Scientist: The target is a DUF1292 domain-containing protein from Paenibacillaceae.

Target sequence: MSVSITEAAMRRDAEGNYVGRTVFTLEGHAAHYEITFFSKKGKEWDYSLSFAGESGNEEQILELDAKLEEDDELFDRLLDAALDAEESDS

Starting binder: NRIIIIGRMKLEEAKSYLSKLLEEVEQEEPSDTNDILILFIKYVLSELSKEKKPDKPFFFIFNVNSREKN

Here is the predicted structure of the unmutated complex.
Amino acid sequence: MSVSITEAAMRRDAEGNYVGRTVFTLEGHAAHYEITFFSKKGKEWDYSLSFAGESGNEEQILELDAKLEEDDELFDRLLDAALDAEESDS
Amino acid sequence: NRIIIIGRMKLEEAKSYLSKLLEEVEQEEPSDTNDILILFIKYVLSELSKEKKPDKPFFFIFNVNSREKN
Repeated sequence: MSVSITEAAMRRDAEGNYVGRTVFTLEGHAAHYEITFFSKKGKEWDYSLSFAGESGNEEQILELDAKLEEDDELFDRLLDAALDAEESDS
Repeated sequence: NRIIIIGRMKLEEAKSYLSKLLEEVEQEEPSDTNDILILFIKYVLSELSKEKKPDKPFFFIFNVNSREKN
């Protein structure tokens, strides 16, 4: 699955939590996606997944979420994009 | 593992649904999962308040697995 990352950022909120954001496209998918990462200590991560602009195919975003749960390389690539953005901007 | 899917709703419907869900989760016993759900719901409500296209359908997945990065 070919991934193209178009935006990435990582910030700290008022309580010190990590809040990351990666916007990306996938080959064969019509929509742009946004994944938002949350972590209290930067070790364990949770995410929210959405369409980044216009809504796309609901079956495809559900398939993407299932893929993210199985594919550590895809997950890490999206998270690393956000983490790398923080290290460059801090 | 908590996965919450919010889709096929317009802006005002999504705001109403999420506000009710937030209230329900806040009344449950505190837990790590409920704390994270509250954060995600509040985040999405904040983003929806900035949205200027009230007819845009919304779709959100909250995946609360507390996953370590490799």

All structures and binding effects discussed here are predicted, not measured.

The first trial changes binder isoleucine 61 to methionine. In the second strand, the isoleucine pairs its backbone with target Leu49 and rests against target Leu49, Ile61, Leu62 and Asp65. What happens?

Colleague: The mutation is predicted to be neutral, so the start remains the working design. Methionine touches only target Leu49 and Ile61 and loses the pairing. New backbone hydrogen bonds involving binder Asn63 and Asn65 may offset losses here and nearby.

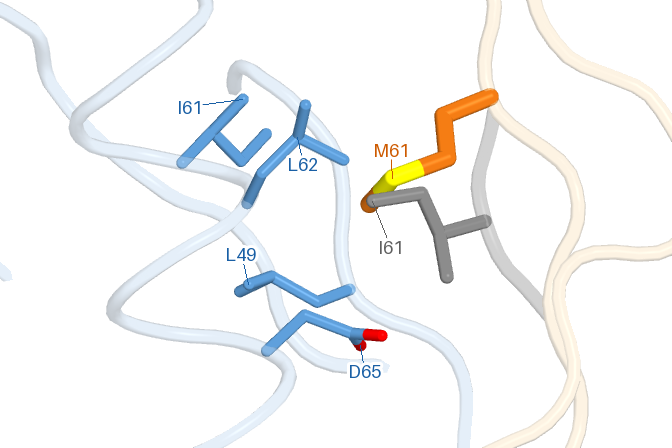
Isoleucine 61 (gray) to methionine (orange), with the old binder overlaid on the new pose and target Leu49, Ile61, Leu62 and Asp65 in blue. Throughout, dashed lines are the polar contacts of just the one model drawn; the discussion ignores those that don't recur across predictions.

Scientist: In the binder's second helix, Phe40 lies against target Phe38, Asp46, Tyr47 and Ser48. What about phenylalanine 40 to tyrosine?

Colleague: That ranks lower and is dropped. Tyrosine keeps target Phe38 and Ser48 but loses Asp46 and Tyr47. Its added hydroxyl probably fits this surface poorly, despite new contacts elsewhere.

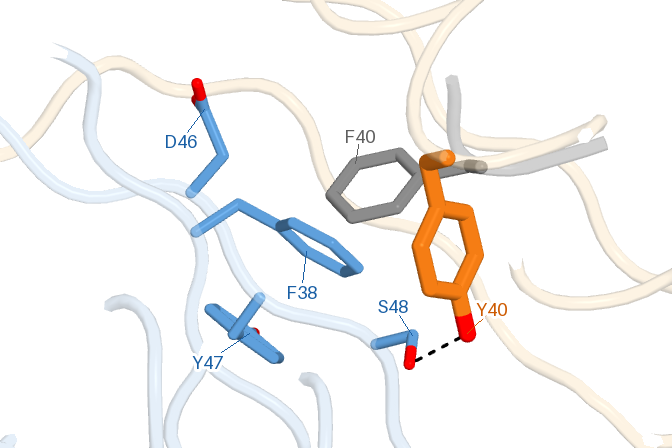
Phenylalanine 40 to tyrosine, with target Phe38, Asp46, Tyr47 and Ser48.

Scientist: On the same helix, binder Val44 makes no lasting target contact. How does valine 44 to histidine fare?

Colleague: It is superior by the score and becomes the working design. Histidine hydrogen-bonds to target Ser48. The likely advantage is a longer, polar side chain that can engage the serine as valine cannot.

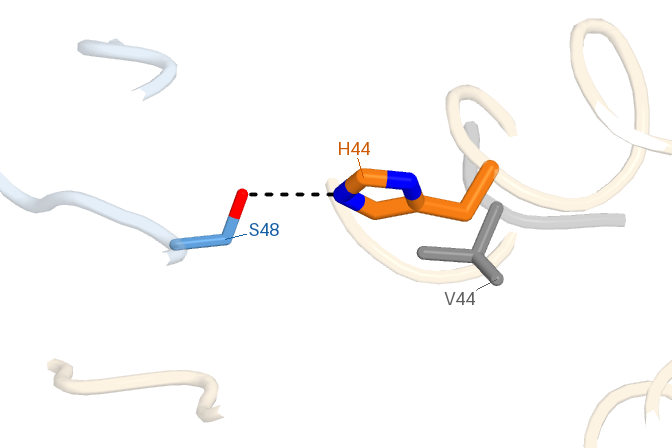
Valine 44 to histidine, with target Ser48.

Scientist: The binder's C-terminal Asn70 now only grazes target Asp72 and Asp76. What does asparagine 70 to lysine do?

Colleague: It ranks level with the working design, so asparagine stays. Lysine merely brushes target Asp76. A positive charge suits acidic surroundings in principle, but the chain end may be too mobile to benefit.

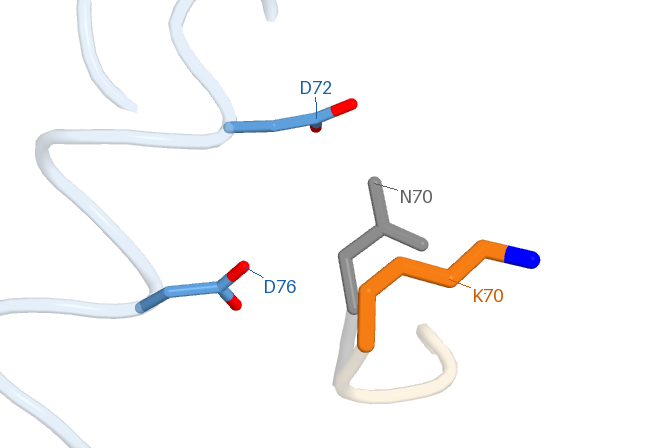
Asparagine 70 to lysine, with target Asp72 and Asp76.

Scientist: In that tail, binder Glu68 sits near target Glu44, another negative charge. And glutamate 68 to alanine?

Colleague: The prediction is neutral, and it is not kept. Alanine lightly touches target Lys43 and Glu44. Binder Lys69 gains a backbone bond to target Lys43, while binder Phe59 loses target Leu62. The repulsion apparently costs little.

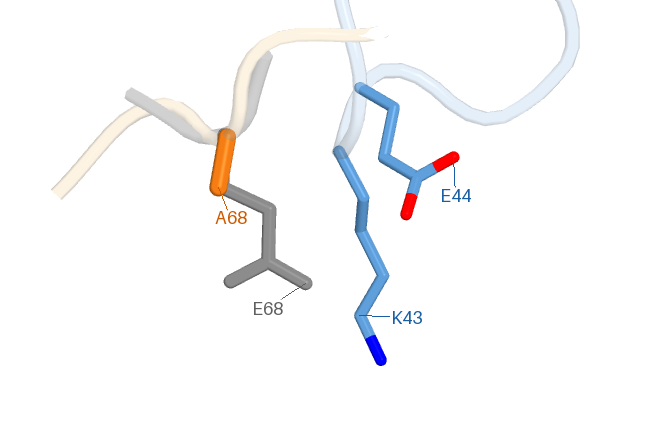
Glutamate 68 to alanine, with target Lys43 and Glu44.

Scientist: Binder Leu39, in the second helix, leans on target Phe38. What comes of leucine 39 to glutamate?

Colleague: The ranking hardly moves, so leucine remains. Glutamate still meets target Phe38 but approaches the target's acidic Asp13 and Glu15. Surrounding water may soften that repulsion.

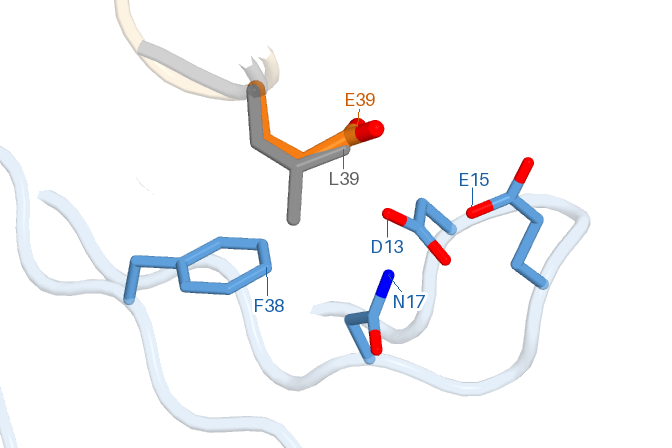
Leucine 39 to glutamate, with target Asp13, Glu15, Asn17 and Phe38.

Scientist: And binder leucine 39 to aspartate, at that same contact with target Phe38?

Colleague: This is also predicted to be neutral and is set aside. Aspartate keeps the contact and forms a salt bridge with target Lys40, but lies near target Glu15. That repulsion, with contacts lost at binder Ile36 and Pro57, may cancel the gain.

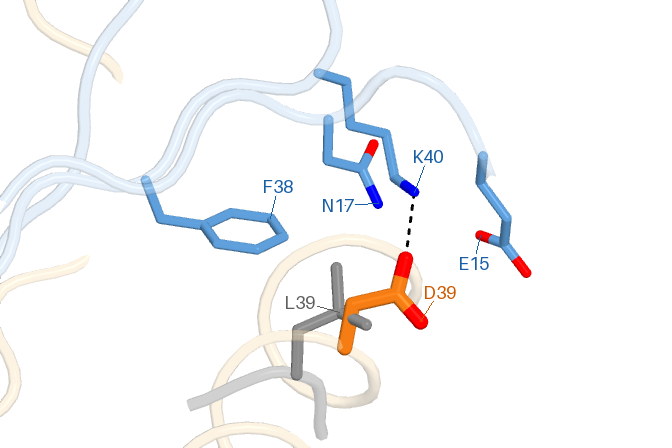
Leucine 39 to aspartate, with target Glu15, Asn17, Phe38 and Lys40.

Scientist: Ser66 in the binder's tail touches target Glu44 and makes a backbone hydrogen bond to target Asp46. How about serine 66 to asparagine?

Colleague: The two are comparable by the score, and serine stays. The bond survives while the contact with target Glu44 disappears, suggesting that the backbone matters more here.

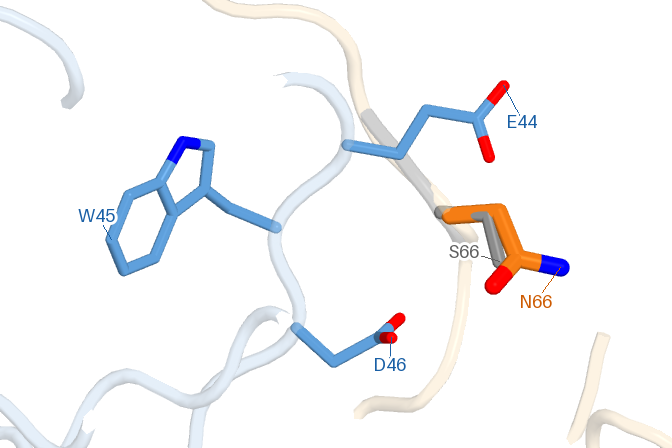
Serine 66 to asparagine, with target Glu44, Trp45 and Asp46.

Scientist: Back at the binder glutamate beside target Glu44, what follows from glutamate 68 to phenylalanine?

Colleague: It ranks about the same and is not adopted. The ring settles against target Glu44, while binder Ile5 loses target Leu62. An acidic neighbor probably offers an aromatic ring little reward.

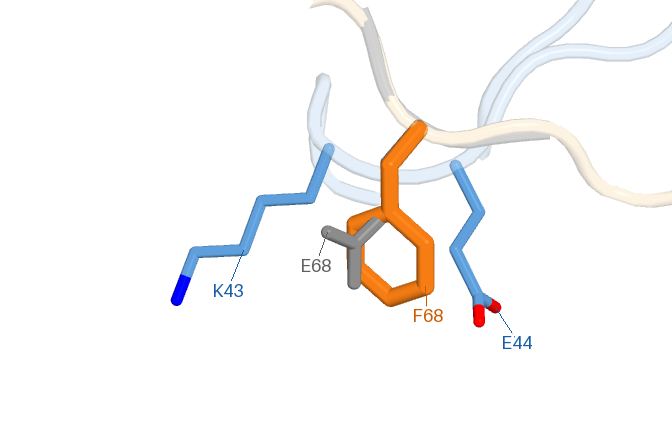
Glutamate 68 to phenylalanine, with target Lys43 and Glu44.

Scientist: Binder Phe60, in the second strand, rests on target Ser50. What about phenylalanine 60 to leucine?

Colleague: That is predicted to be neutral, leaving the working design unchanged. Leucine only skims target Ser48, Leu49 and Ser50, so the ring's packing seems to contribute little.

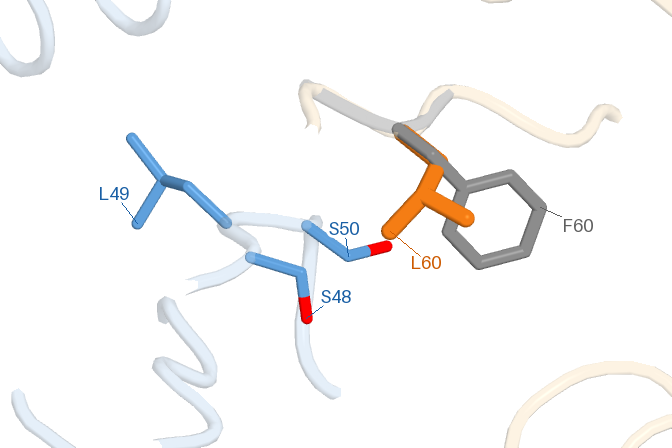
Phenylalanine 60 to leucine, with target Ser48, Leu49 and Ser50.

Scientist: Changing binder glutamate 68 to lysine reverses the charge next to target Glu44. How does that trial go?

Colleague: It is about equal by the score, so glutamate remains. Lysine touches target Glu44 without a salt bridge, and binder Arg8 gains a hydrogen bond to the backbone of target Gly56. Position 68 appears indifferent to both size and charge.

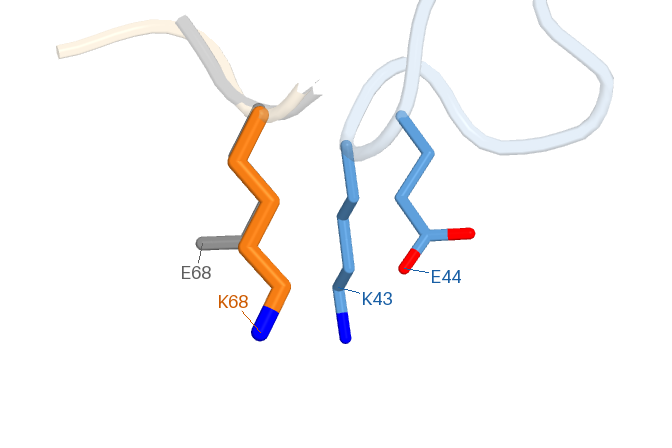
Glutamate 68 to lysine, with target Lys43 and Glu44.

Scientist: Arg67 in the binder's tail has several target partners: backbone pairing with Trp45, a hydrogen bond to the Leu68 backbone, packing against Glu69 and Phe75, and a salt bridge with Asp72. What does arginine 67 to lysine do?

Colleague: It ranks alongside the working design, which keeps arginine. Lysine preserves the interactions with target Trp45, Asp72 and Phe75 and bonds to the backbone of target Glu69. One long, positive side chain seems able to replace another.

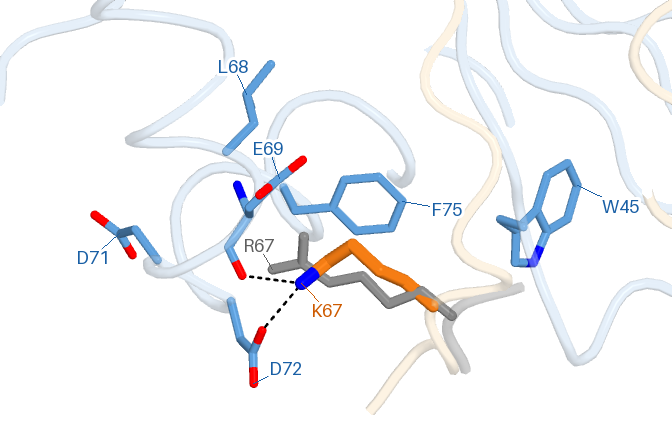
Arginine 67 to lysine, with target Trp45, Leu68, Glu69, Asp72 and Phe75.

Scientist: Starting from those same arginine contacts, what about binder arginine 67 to isoleucine?

Colleague: This mutation is predicted to be deleterious and is discarded. Isoleucine still pairs with target Trp45 and touches target Tyr47 and Phe75, but the salt bridge and side-chain hydrogen bond are gone. Since lysine supplies both, their loss is the likely cause, though neighboring contacts also shift.

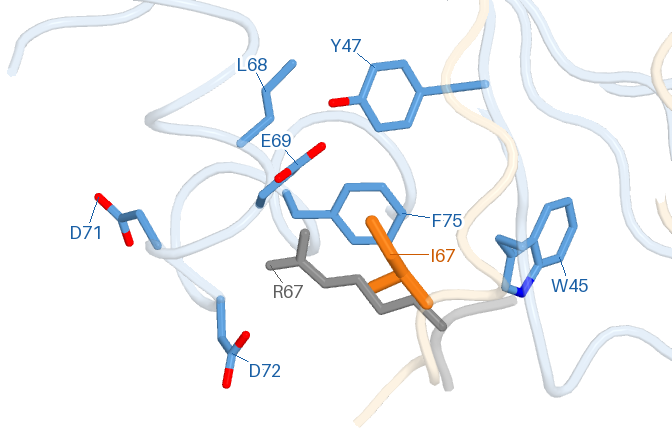
Arginine 67 to isoleucine, with target Trp45, Tyr47, Leu68, Asp72 and Phe75.

Scientist: Binder Arg8, in a loop, lies against target Glu58 and forms a salt bridge with it. How does arginine 8 to aspartate compare?

Colleague: It ranks much the same and is not carried forward. Aspartate gives up both interactions and puts a like charge near target Glu58, which suggests the bridge is dispensable.

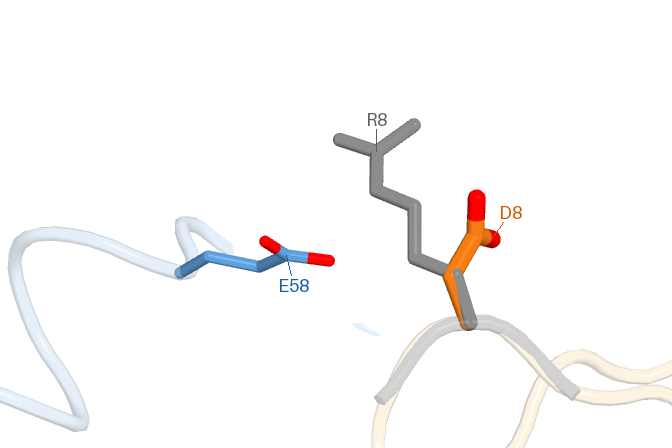
Arginine 8 to aspartate, with target Glu58.

Scientist: In the binder's first strand, Ile3 scarcely reaches target Glu69. And isoleucine 3 to tyrosine?

Colleague: The predicted effect is neutral, so isoleucine stays. Tyrosine touches and hydrogen-bonds to target Asp65, but binder Asn63 loses its own bond to that residue, and binder Ile5 and Ile61 lose target Leu62. It looks like an even trade.

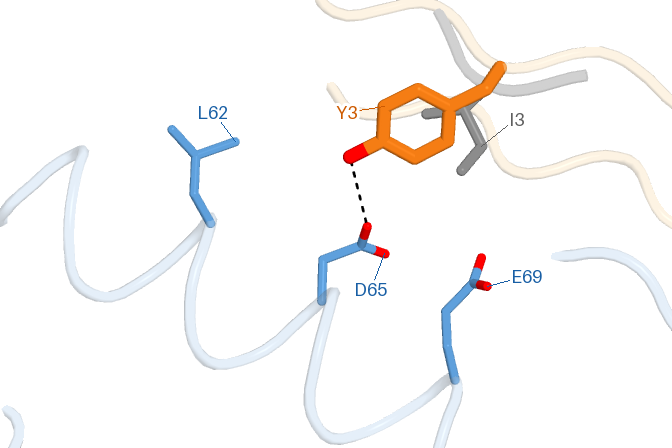
Isoleucine 3 to tyrosine, with target Leu62, Asp65 and Glu69.

Scientist: Just past the second strand, binder Asn65 makes a backbone hydrogen bond to target Asp46. What happens with asparagine 65 to tyrosine?

Colleague: It is inferior by the score and is dropped. The bond persists, binder Lys69 gains backbone pairing with target Lys43, and binder Ile5 loses target Leu62. Both shifts also occur in neutral trials, so the contacts do not explain this result.

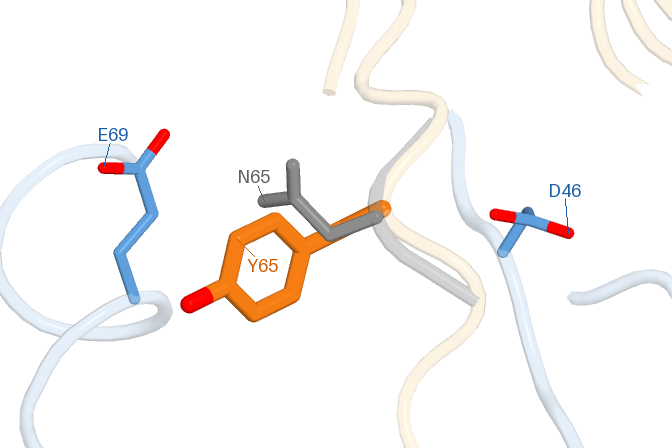
Asparagine 65 to tyrosine, with target Asp46 and Glu69.

Scientist: Returning to the binder arginine that bridges to target Glu58, what about arginine 8 to proline?

Colleague: Proline is predicted to be beneficial and joins His44 in the working design. It rests against target Glu58 with no salt bridge. Because aspartate is neutral here, simply removing arginine is an unlikely explanation. Proline's ring may instead hold the loop in a suitable shape.

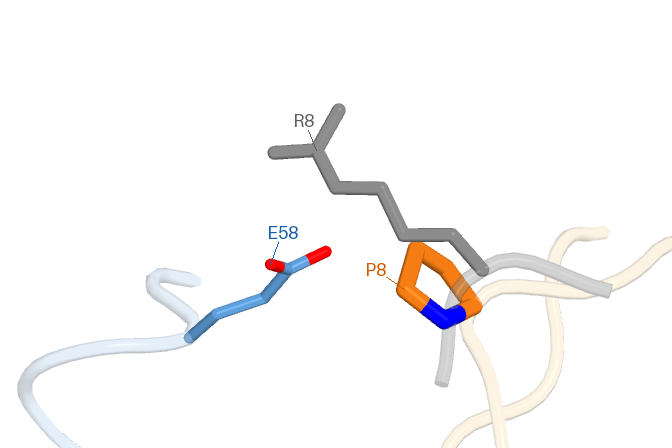
Arginine 8 to proline, with target Glu58.

Scientist: How does binder phenylalanine 40 to methionine fare, replacing the helix's ring against target Phe38, Asp46, Tyr47 and Ser48?

Colleague: It ranks higher and is carried forward. Methionine holds target Phe38, along with the Asp46 and Tyr47 contacts that tyrosine loses. Binder His44 now also packs against target Ser48, and binder Leu39 reaches target Asn17. A flexible, nonpolar chain may let the helix seat more comfortably.

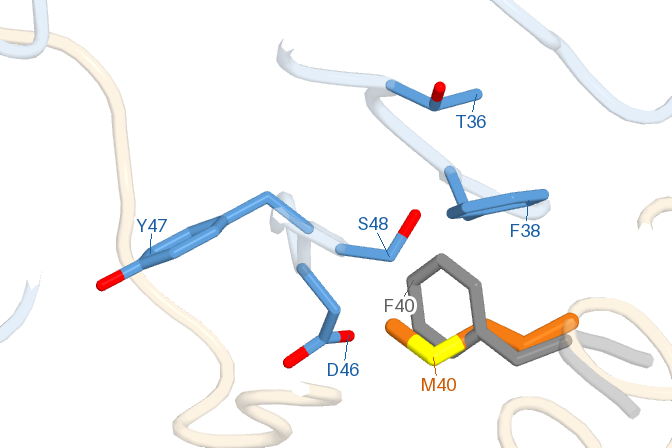
Phenylalanine 40 to methionine, with target Thr36, Phe38, Asp46, Tyr47 and Ser48.

Scientist: Binder Asn63, in the second strand, pairs backbones with target Tyr47, lies against it, and hydrogen-bonds to target Tyr47, Asp65 and Glu69. What does asparagine 63 to valine do?

Colleague: It is predicted to be neutral, so asparagine stays. Valine keeps the pairing and packing without the side-chain bonds, and binder Ser66 picks up target Glu44. Those bonds may add little, or valine's preference for strands may compensate.

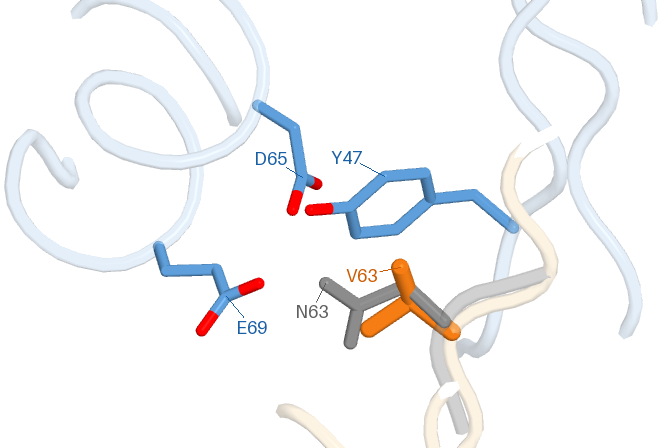
Asparagine 63 to valine, with target Tyr47, Asp65 and Glu69.

Scientist: Which design ranks highest overall?

Colleague: The one combining valine 44 to histidine, arginine 8 to proline and phenylalanine 40 to methionine. It ranks far higher than the start, and its interface is predicted with confidence.

Its sequence: NRIIIIGPMKLEEAKSYLSKLLEEVEQEEPSDTNDILILMIKYHLSELSKEKKPDKPFFFIFNVNSREKN

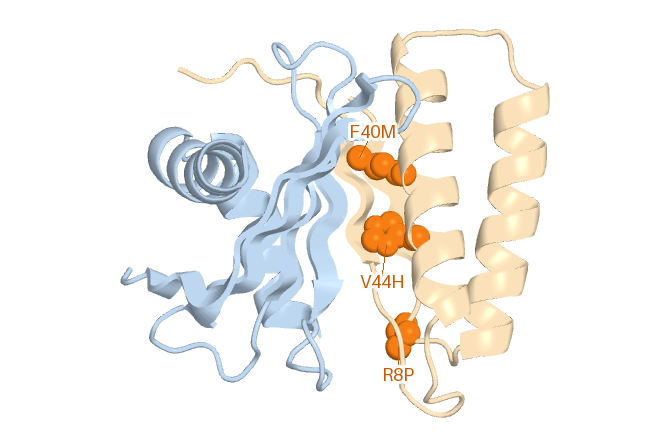
The whole final complex, with the target pale blue, the binder pale orange and the side chains that differ from the start as orange spheres.

Scientist: So what does this target want from a binder?

Colleague: The predictions favor a strand and tail running along the target's own strand, with binder Ile61, Asn63 and Arg67 pairing backbones with target Leu49, Tyr47 and Trp45. Nonpolar binder Phe59 and Ile61 cover the patch around target Leu49, Phe51 and Ile61.

On the binder's helix, they favor flexible, nonpolar methionine at 40 and a hydrogen-bonding histidine at 44, facing target Ser48. In the binder's loops, they favor proline at 8 and a long, positive side chain at 67 to meet target Asp72. Binder Lys69 also bridges to target Asp80, though no trial tests it.

The binder substitutions to avoid are tyrosine at 40 or 65 and isoleucine at 67. Binder positions 3, 39, 60, 61, 63, 66, 68 and 70 tolerate the mutations tried without gain. Although much of this target surface is acidic, adding positive charge at binder 68 or 70 does not improve predicted binding.